A minibinder for dehydrogenase/reductase SDR family member 11-like

The starting design is a 65-residue minibinder that lays two strands and a helix against dehydrogenase/reductase SDR family member 11-like from Pseudocrenilabrinae. Its first strand pairs with a target strand, while its second strand and helix rest on target helices. All structures and binding outcomes here are computed predictions, not measurements.

Target: MSSSVTVNVLALSICTHKAYQSMKERNVDDGHIVNINGMCGHRVITNPDLHFYTATKYAVTTLTEGLRQALRVENSHIRATGISPGLVETEFLSRFYKNNPYKSTWCILCIQVTDVANAVTYVLSAPLHVQIGDVRMQGTEQV

Starting design: NSPPFSLVMALELRPLAGGRLDIRAYFILLNEDPSEEVRRRAREITNELLELIRQQYAEYVRRRS

Co-folded model of the target and the binder:
Amino acid sequence: MSSSVTVNVLALSICTHKAYQSMKERNVDDGHIVNINGMCGHRVITNPDLHFYTATKYAVTTLTEGLRQALRVENSHIRATGISPGLVETEFLSRFYKNNPYKSTWCILCIQVTDVANAVTYVLSAPLHVQIGDVRMQGTEQV
Amino acid sequence: NSPPFSLVMALELRPLAGGRLDIRAYFILLNEDPSEEVRRRAREITNELLELIRQQYAEYVRRRS
């Protein structure tokens, strides 16, 4: 097994554990943990250079479900959701592709950071008896 | 086709009174040996996301009241 896959799964476990421990230490029973994942957690990309990255994202999907199950075993009211966006346009990426002839195609394929924020708000605003498990979202033109 | 850096991120969210939101982010970069520029950009994007969520949640609560 590649050491980078092991490190990436460990990194996810650390982030999720920190969020859970923070709530437990503060006696919070009414919060929400949201793991920001990616479409690679639900679909294998054909580019072989990304297969290990994809495996890491599938692990996020699995560990989010494991967290939900653990919270129920503990009778916690904390909710847990995975949000899996497709390509997200950022200022950093736009600056790198200033002279790229395919920049306009890239922009059509992307969603924006505000779209991700809207999804988190939607998840959080669900009635307390409703837990949204996973949200998959991508640009309409992204295949 | 992925962005120049990759993150794992967990958000901890707790609604508070008056449309406020206690929100914290925990993230780790997946890049091998990320430069300081990559680290800085990751922090900037994370903070942008958190601020957008705070604003949108406050708006959501105001519309309901």

Binder Met9, Leu11 and Leu13 make backbone hydrogen bonds to target Ile36, Val34 and His32. Each trial replaces binder residues in the best design so far, called the baseline.

Trial 1 changes Pro15 to Gln and Leu49 to Gly. The proline touches target Leu124, and the helical leucine covers target Val113, Val116 and Ala117. Computed binding is weaker. Gln15 hydrogen-bonds to the Leu124 backbone, but Gly49 makes no lasting contact, and the lost hydrophobic packing probably outweighs the new bond.

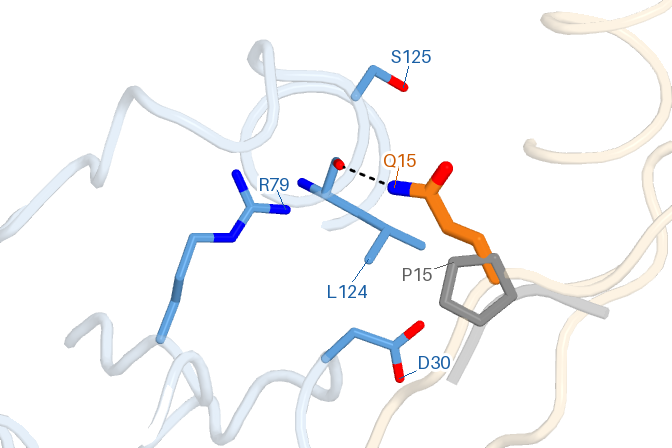
Pro15 to Gln near target Leu124 and Ser125, with the old side chain gray, the new one orange and target residues blue. Each close-up shows one of several predicted models, with close polar atoms joined by dashes; a bond that most other predictions lack is treated as absent in the text.

Trial 2 changes Tyr26 to Gly and Tyr57 to Glu. Tyr26, on the second strand, lies across target Cys15, Lys18 and Ala19, while helical Tyr57 meets target Leu124. The predicted verdict is a large loss. Neither new residue holds a contact and the binder shifts, suggesting that one or both rings help seat it.

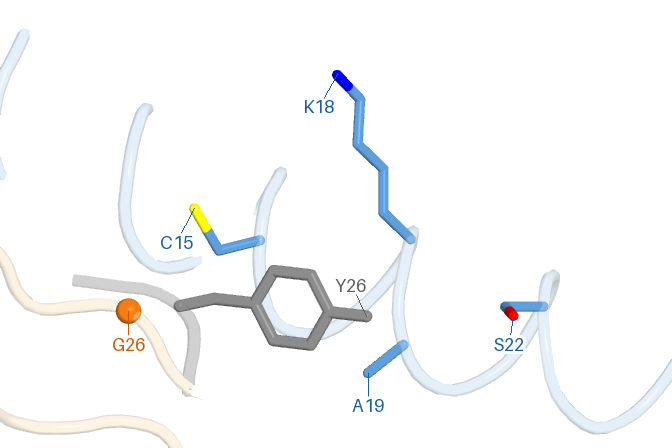
Tyr26 to Gly beside target Cys15, Lys18, Ala19 and Ser22.

Trial 3 changes Leu13 to Phe, Glu37 to Leu and Leu49 to Arg. Leu13 touches target His32, Val34 and Leu124, Glu37 has no regular partner, and Leu49 covers the patch around target Val116. The variant is flagged for a predicted affinity loss. Phe13 reaches target Val120, Leu37 stays uninvolved, Arg49 only grazes target Thr90, and binder Met9 loses its strand pairing. A charged side chain probably suits the hydrophobic patch poorly.

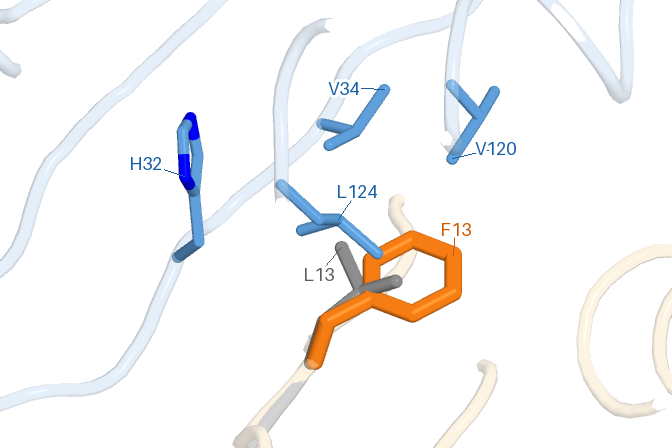
Leu13 to Phe among target His32, Val34, Val120 and Leu124.

Trial 4 changes Glu12 to Pro, Leu13 to Phe and Ile28 to Lys. Glu12 bonds to target Ser22 and Arg26, Leu13 pairs with target His32, and Ile28 touches target Ala11, Ile14 and Cys15. Predicted binding falls far below the baseline. Pro12 retains only target Ala19, Phe13 keeps its pairing, and Lys28 disengages. Proline may strain the strand, and lysine may be repelled by target Lys18.

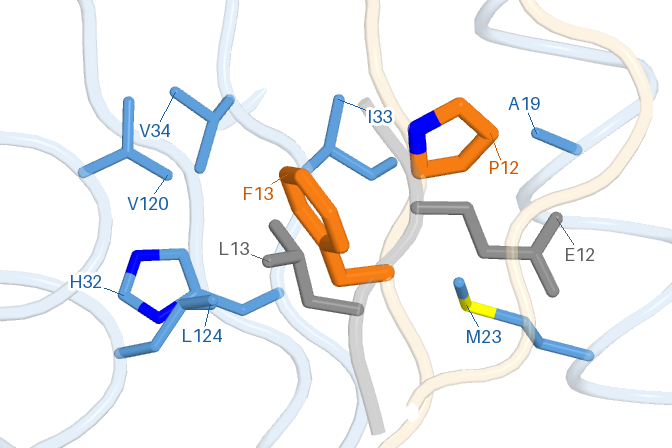
Leu13 to Phe and Glu12 to Pro near target Ala19, Met23, His32 and Val34.

Trial 5 changes Val8 to Ile, Glu12 to Asp and Leu52 to Asn. Val8 touches target Ala11 and Leu12, Glu12 bridges to target Arg26, and Leu52 meets target Val113 and Thr114. With these replacements, affinity is expected to stay about level, so the baseline stands. Ile8 keeps Leu12 and Asp12 keeps the salt bridge. Asn52 makes only glancing contact, suggesting that close packing there is dispensable.

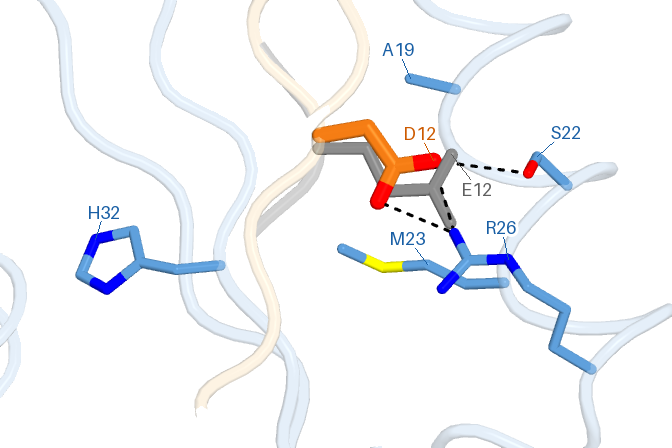
Glu12 to Asp beside target Ser22, Met23 and Arg26.

Trial 6 changes Glu12 to Ala and Phe27 to Tyr. Glu12 bonds to target Ser22 and Arg26, whereas Phe27 merely brushes target Cys15. In the prediction this looks like a draw, and neither replacement is kept. Tyr27 still brushes Cys15 and Ala12 touches only target Ala19, so the glutamate's polar bonds appear to add little.

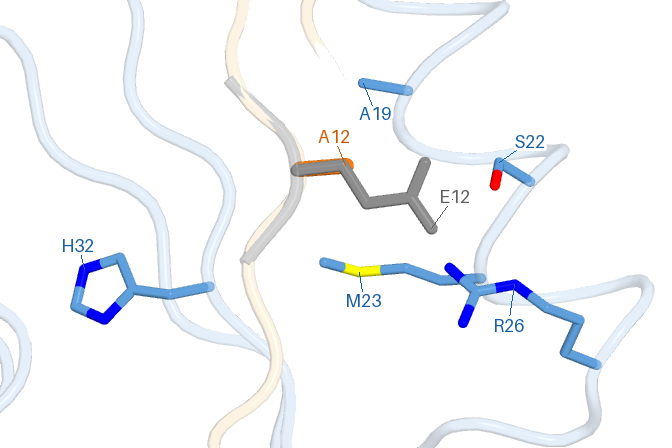
Glu12 to Ala beside target Ala19, Ser22 and Arg26.

Trial 7 changes Leu21 to Lys, Ile28 to Met and Leu30 to Tyr. The old residues touch target Leu124, the patch around target Ile14, and target Asn8, respectively. Computed binding is far weaker. The binder cannot be placed reliably, so contacts cannot explain the result.

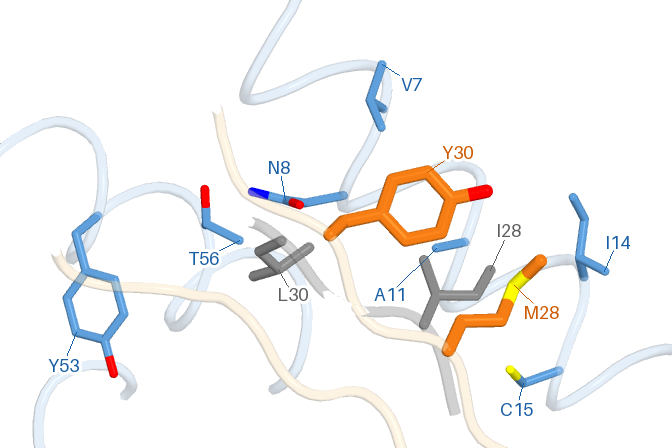
Ile28 to Met and Leu30 to Tyr with target Asn8, Ala11, Ile14 and Cys15.

Trial 8 changes Ile28 to Glu and Arg41 to Glu. Ile28 rests on target Ala11, Ile14 and Cys15, and helical Arg41 on target Phe92. The predicted verdict is a gain, and both replacements enter the baseline. Glu28 still touches Ala11 and Cys15, while Glu41 keeps Phe92 and adds a salt bridge to target Arg95. Better charge matching is a likely reason, though neither replacement is tested alone.

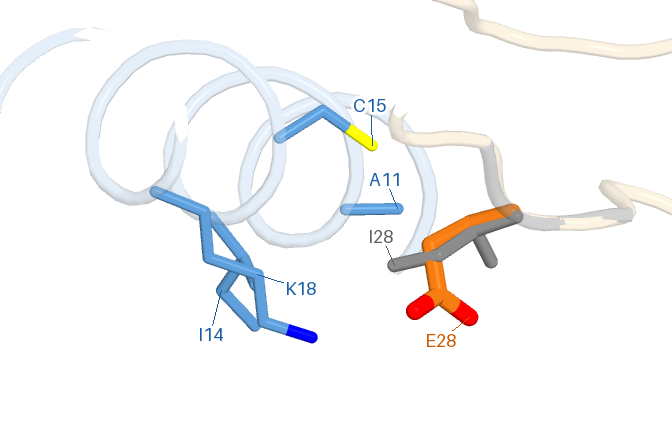
Ile28 to Glu beside target Ala11, Ile14, Cys15 and Lys18.

Trial 9 changes Phe5 to Asp, Met9 to Arg and Tyr57 to Phe. These positions touch target Phe92, Ile36 and Leu124, respectively. The prediction flags a loss of affinity. Arg9 and Phe57 keep their partners, but Asp5 leaves Phe92 to hydrogen-bond with target Tyr53. Losing the aromatic contact or placing a charge against Ile36 could be responsible.

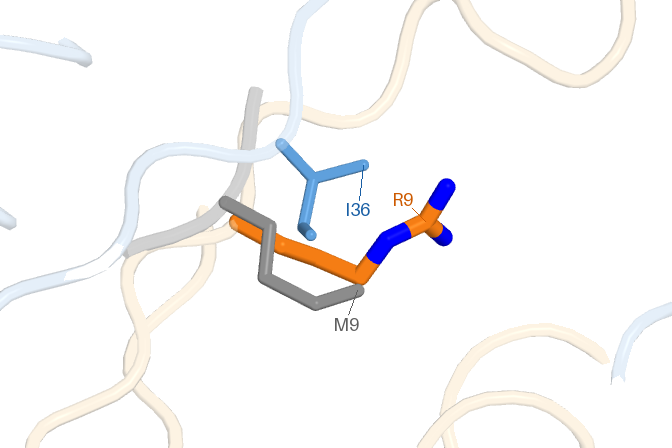
Met9 to Arg beside target Ile36.

Trial 10 changes Ser6 to Glu, Leu13 to Ile and Tyr26 to Phe. Ser6, in the opening loop, touches target Tyr53; Leu13 meets target His32, Val34 and Leu124; and Tyr26 covers target Cys15, Lys18 and Ala19. The variant outperforms the baseline in predicted binding, and all three replacements carry forward. Glu6 forms a salt bridge with target Arg43, and binder Leu7 gains backbone hydrogen bonds to target Gly38 and Met39. Ile13 keeps its strand pairing and Leu124, while Phe26 also reaches target Ser22. The bridge and longer pairing plausibly explain the gain, though no replacement is isolated.

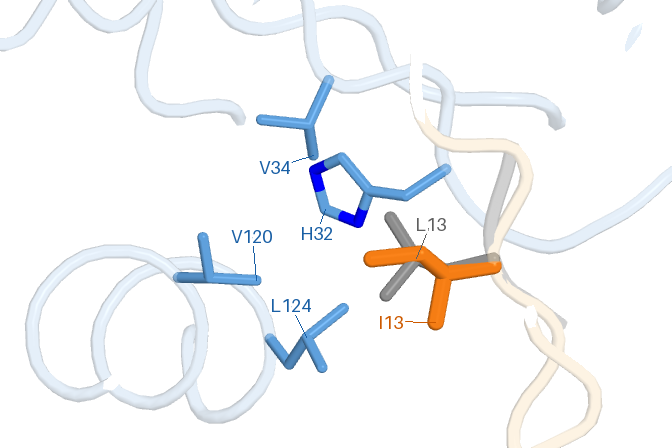
Leu13 to Ile among target His32, Val34, Val120 and Leu124.

Trial 11 changes Arg14 to Gln and Arg39 to Leu. Arg14 touches target Val28 near the like-charged target Arg26, and Arg39 has no persistent contact. Affinity is expected to remain much the same, and the baseline stays. Gln14 keeps Val28 and hydrogen-bonds to target Asp30, while Leu39 remains unengaged. The repulsion removed is probably minor.

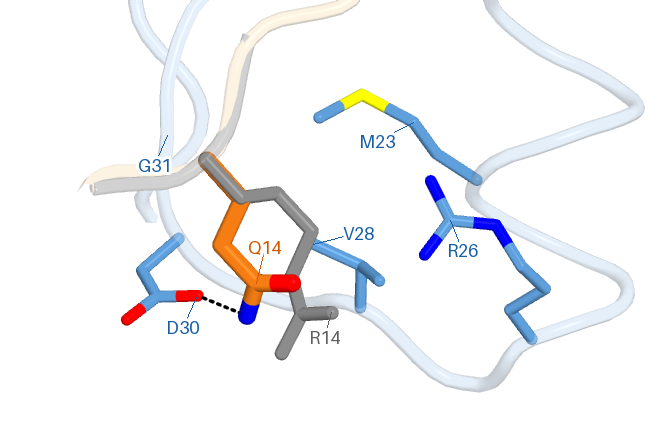
Arg14 to Gln near target Arg26, Val28 and Asp30.

Trial 12 changes Leu7 to Glu, Leu11 to Met and Phe26 to His. Leu7 pairs with target Gly38 and Met39, Leu11 touches target Ile36, and Phe26 spans the target helix from Cys15 to Ser22. As modelled, this looks like a step backward. Met11 and His26 keep most contacts, but Glu7 loses the pairing and binder Glu6 loses target Arg43. Rearrangement of this segment is the likely cost.

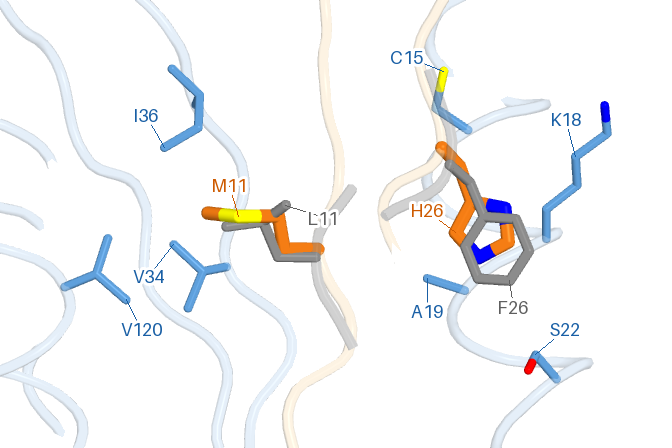
Leu11 to Met and Phe26 to His near target Cys15, Lys18, Val34 and Ile36.

Trial 13 changes Phe5 to Tyr, Glu6 to Asp and Leu7 to Pro. Their respective target partners include Phe92, Arg43 and Met39. Computed binding is weaker. Tyr5 keeps Phe92, Asp6 bridges to target Lys57 instead, and Pro7 loses the strand pairing. Proline's missing amide hydrogen and aspartate's shorter reach may both contribute.

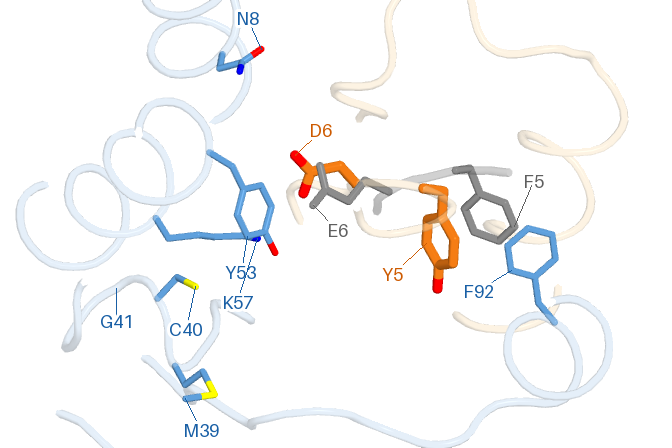
Glu6 to Asp and Phe5 to Tyr near target Met39, Tyr53, Lys57 and Phe92.

Trial 14 changes Met9 to Leu, Phe26 to Tyr and Leu30 to Ala. Met9 touches target Ile36 and Met39, Phe26 the helix around target Ala19, and Leu30 target Val7, Asn8 and Arg43. The predicted verdict is neutral, leaving the baseline in place. Leu9 keeps Ile36, Tyr26 hydrogen-bonds to target Ser22, and the Ala30 backbone bonds to Arg43. These bonds may offset the reduced packing.

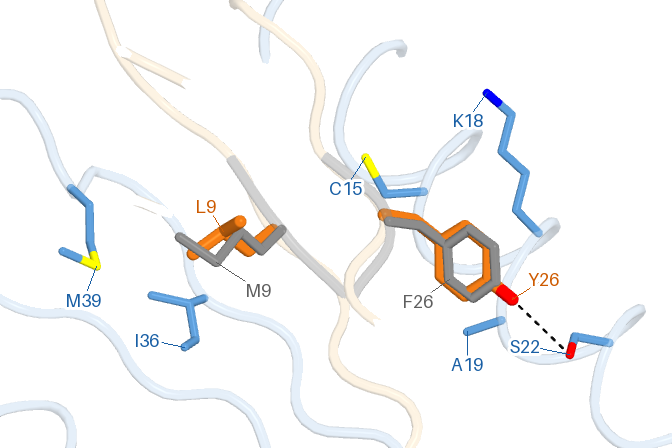
Met9 to Leu and Phe26 to Tyr near target Ala19, Ser22, Ile36 and Met39.

Trial 15 changes Leu52 to Ile and Tyr57 to Ile. Leu52 touches target Val113 and Thr114, and Tyr57 target Leu124. The pair is flagged for lower predicted affinity. Both isoleucines keep these partners and add others, although binder Leu21 loses Leu124. The contacts offer no clear explanation, but beta-branched residues may suit the helix less well.

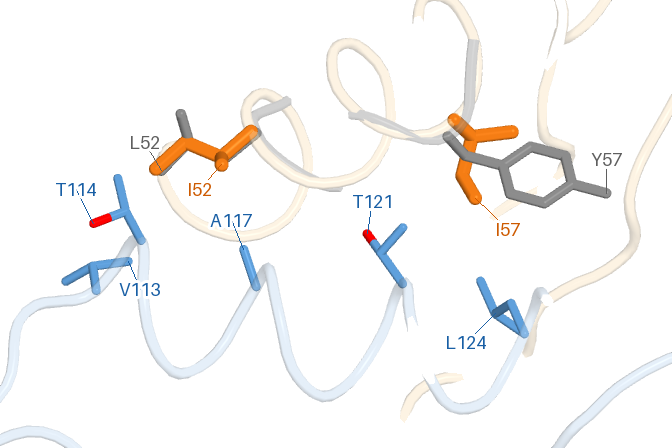
Leu52 to Ile and Tyr57 to Ile along target Val113, Ala117, Thr121 and Leu124.

Trial 16 changes Ala10 to Ile and Ile45 to Thr. Ala10 faces target Cys15, and helical Ile45 touches target Cys40 and Thr90. The variant underperforms the baseline in predicted binding. Ile10 adds target Thr16, Thr45 scarcely reaches Thr90, and binder Glu6 loses its salt bridge. Crowding at the strand or reduced packing by the helix could be the cause.

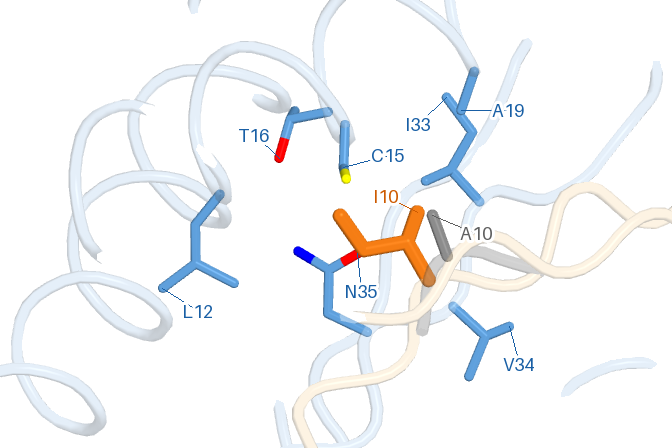
Ala10 to Ile among target Leu12, Cys15, Thr16 and Ala19.

The best design overall comes from trial 10 and differs from the start by Glu6, Ile13, Phe26, Glu28 and Glu41.

Final design: NSPPFELVMALEIRPLAGGRLDIRAFFELLNEDPSEEVRREAREITNELLELIRQQYAEYVRRRS

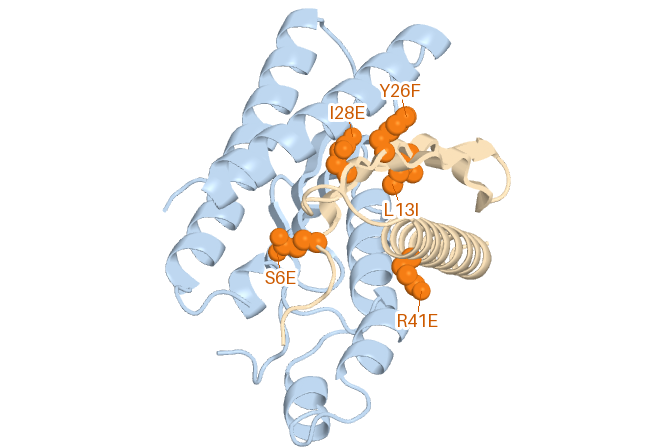
The final complex, with the target pale blue, the binder pale orange and side chains that differ from the start as orange spheres.

The predictions favor a binder strand paired with the target through positions 7, 9, 11 and 13, carrying nonpolar side chains. Around it they favor Phe or Tyr at 26, aromatic rings at 5 and 57, and hydrophobic Ile45 and Leu49 on the helix. They also favor glutamates at 6, 28 and 41, which in the final model form salt bridges with target Arg43, Lys18 and Arg95. Binder positions 12 and 14 tolerate losing their charge. Because replacements come in groups, these preferences are inferences, but the predictions argue against proline at 7 or 12, glycine at 26 or 49, and positive charge at 9, 28 or 49.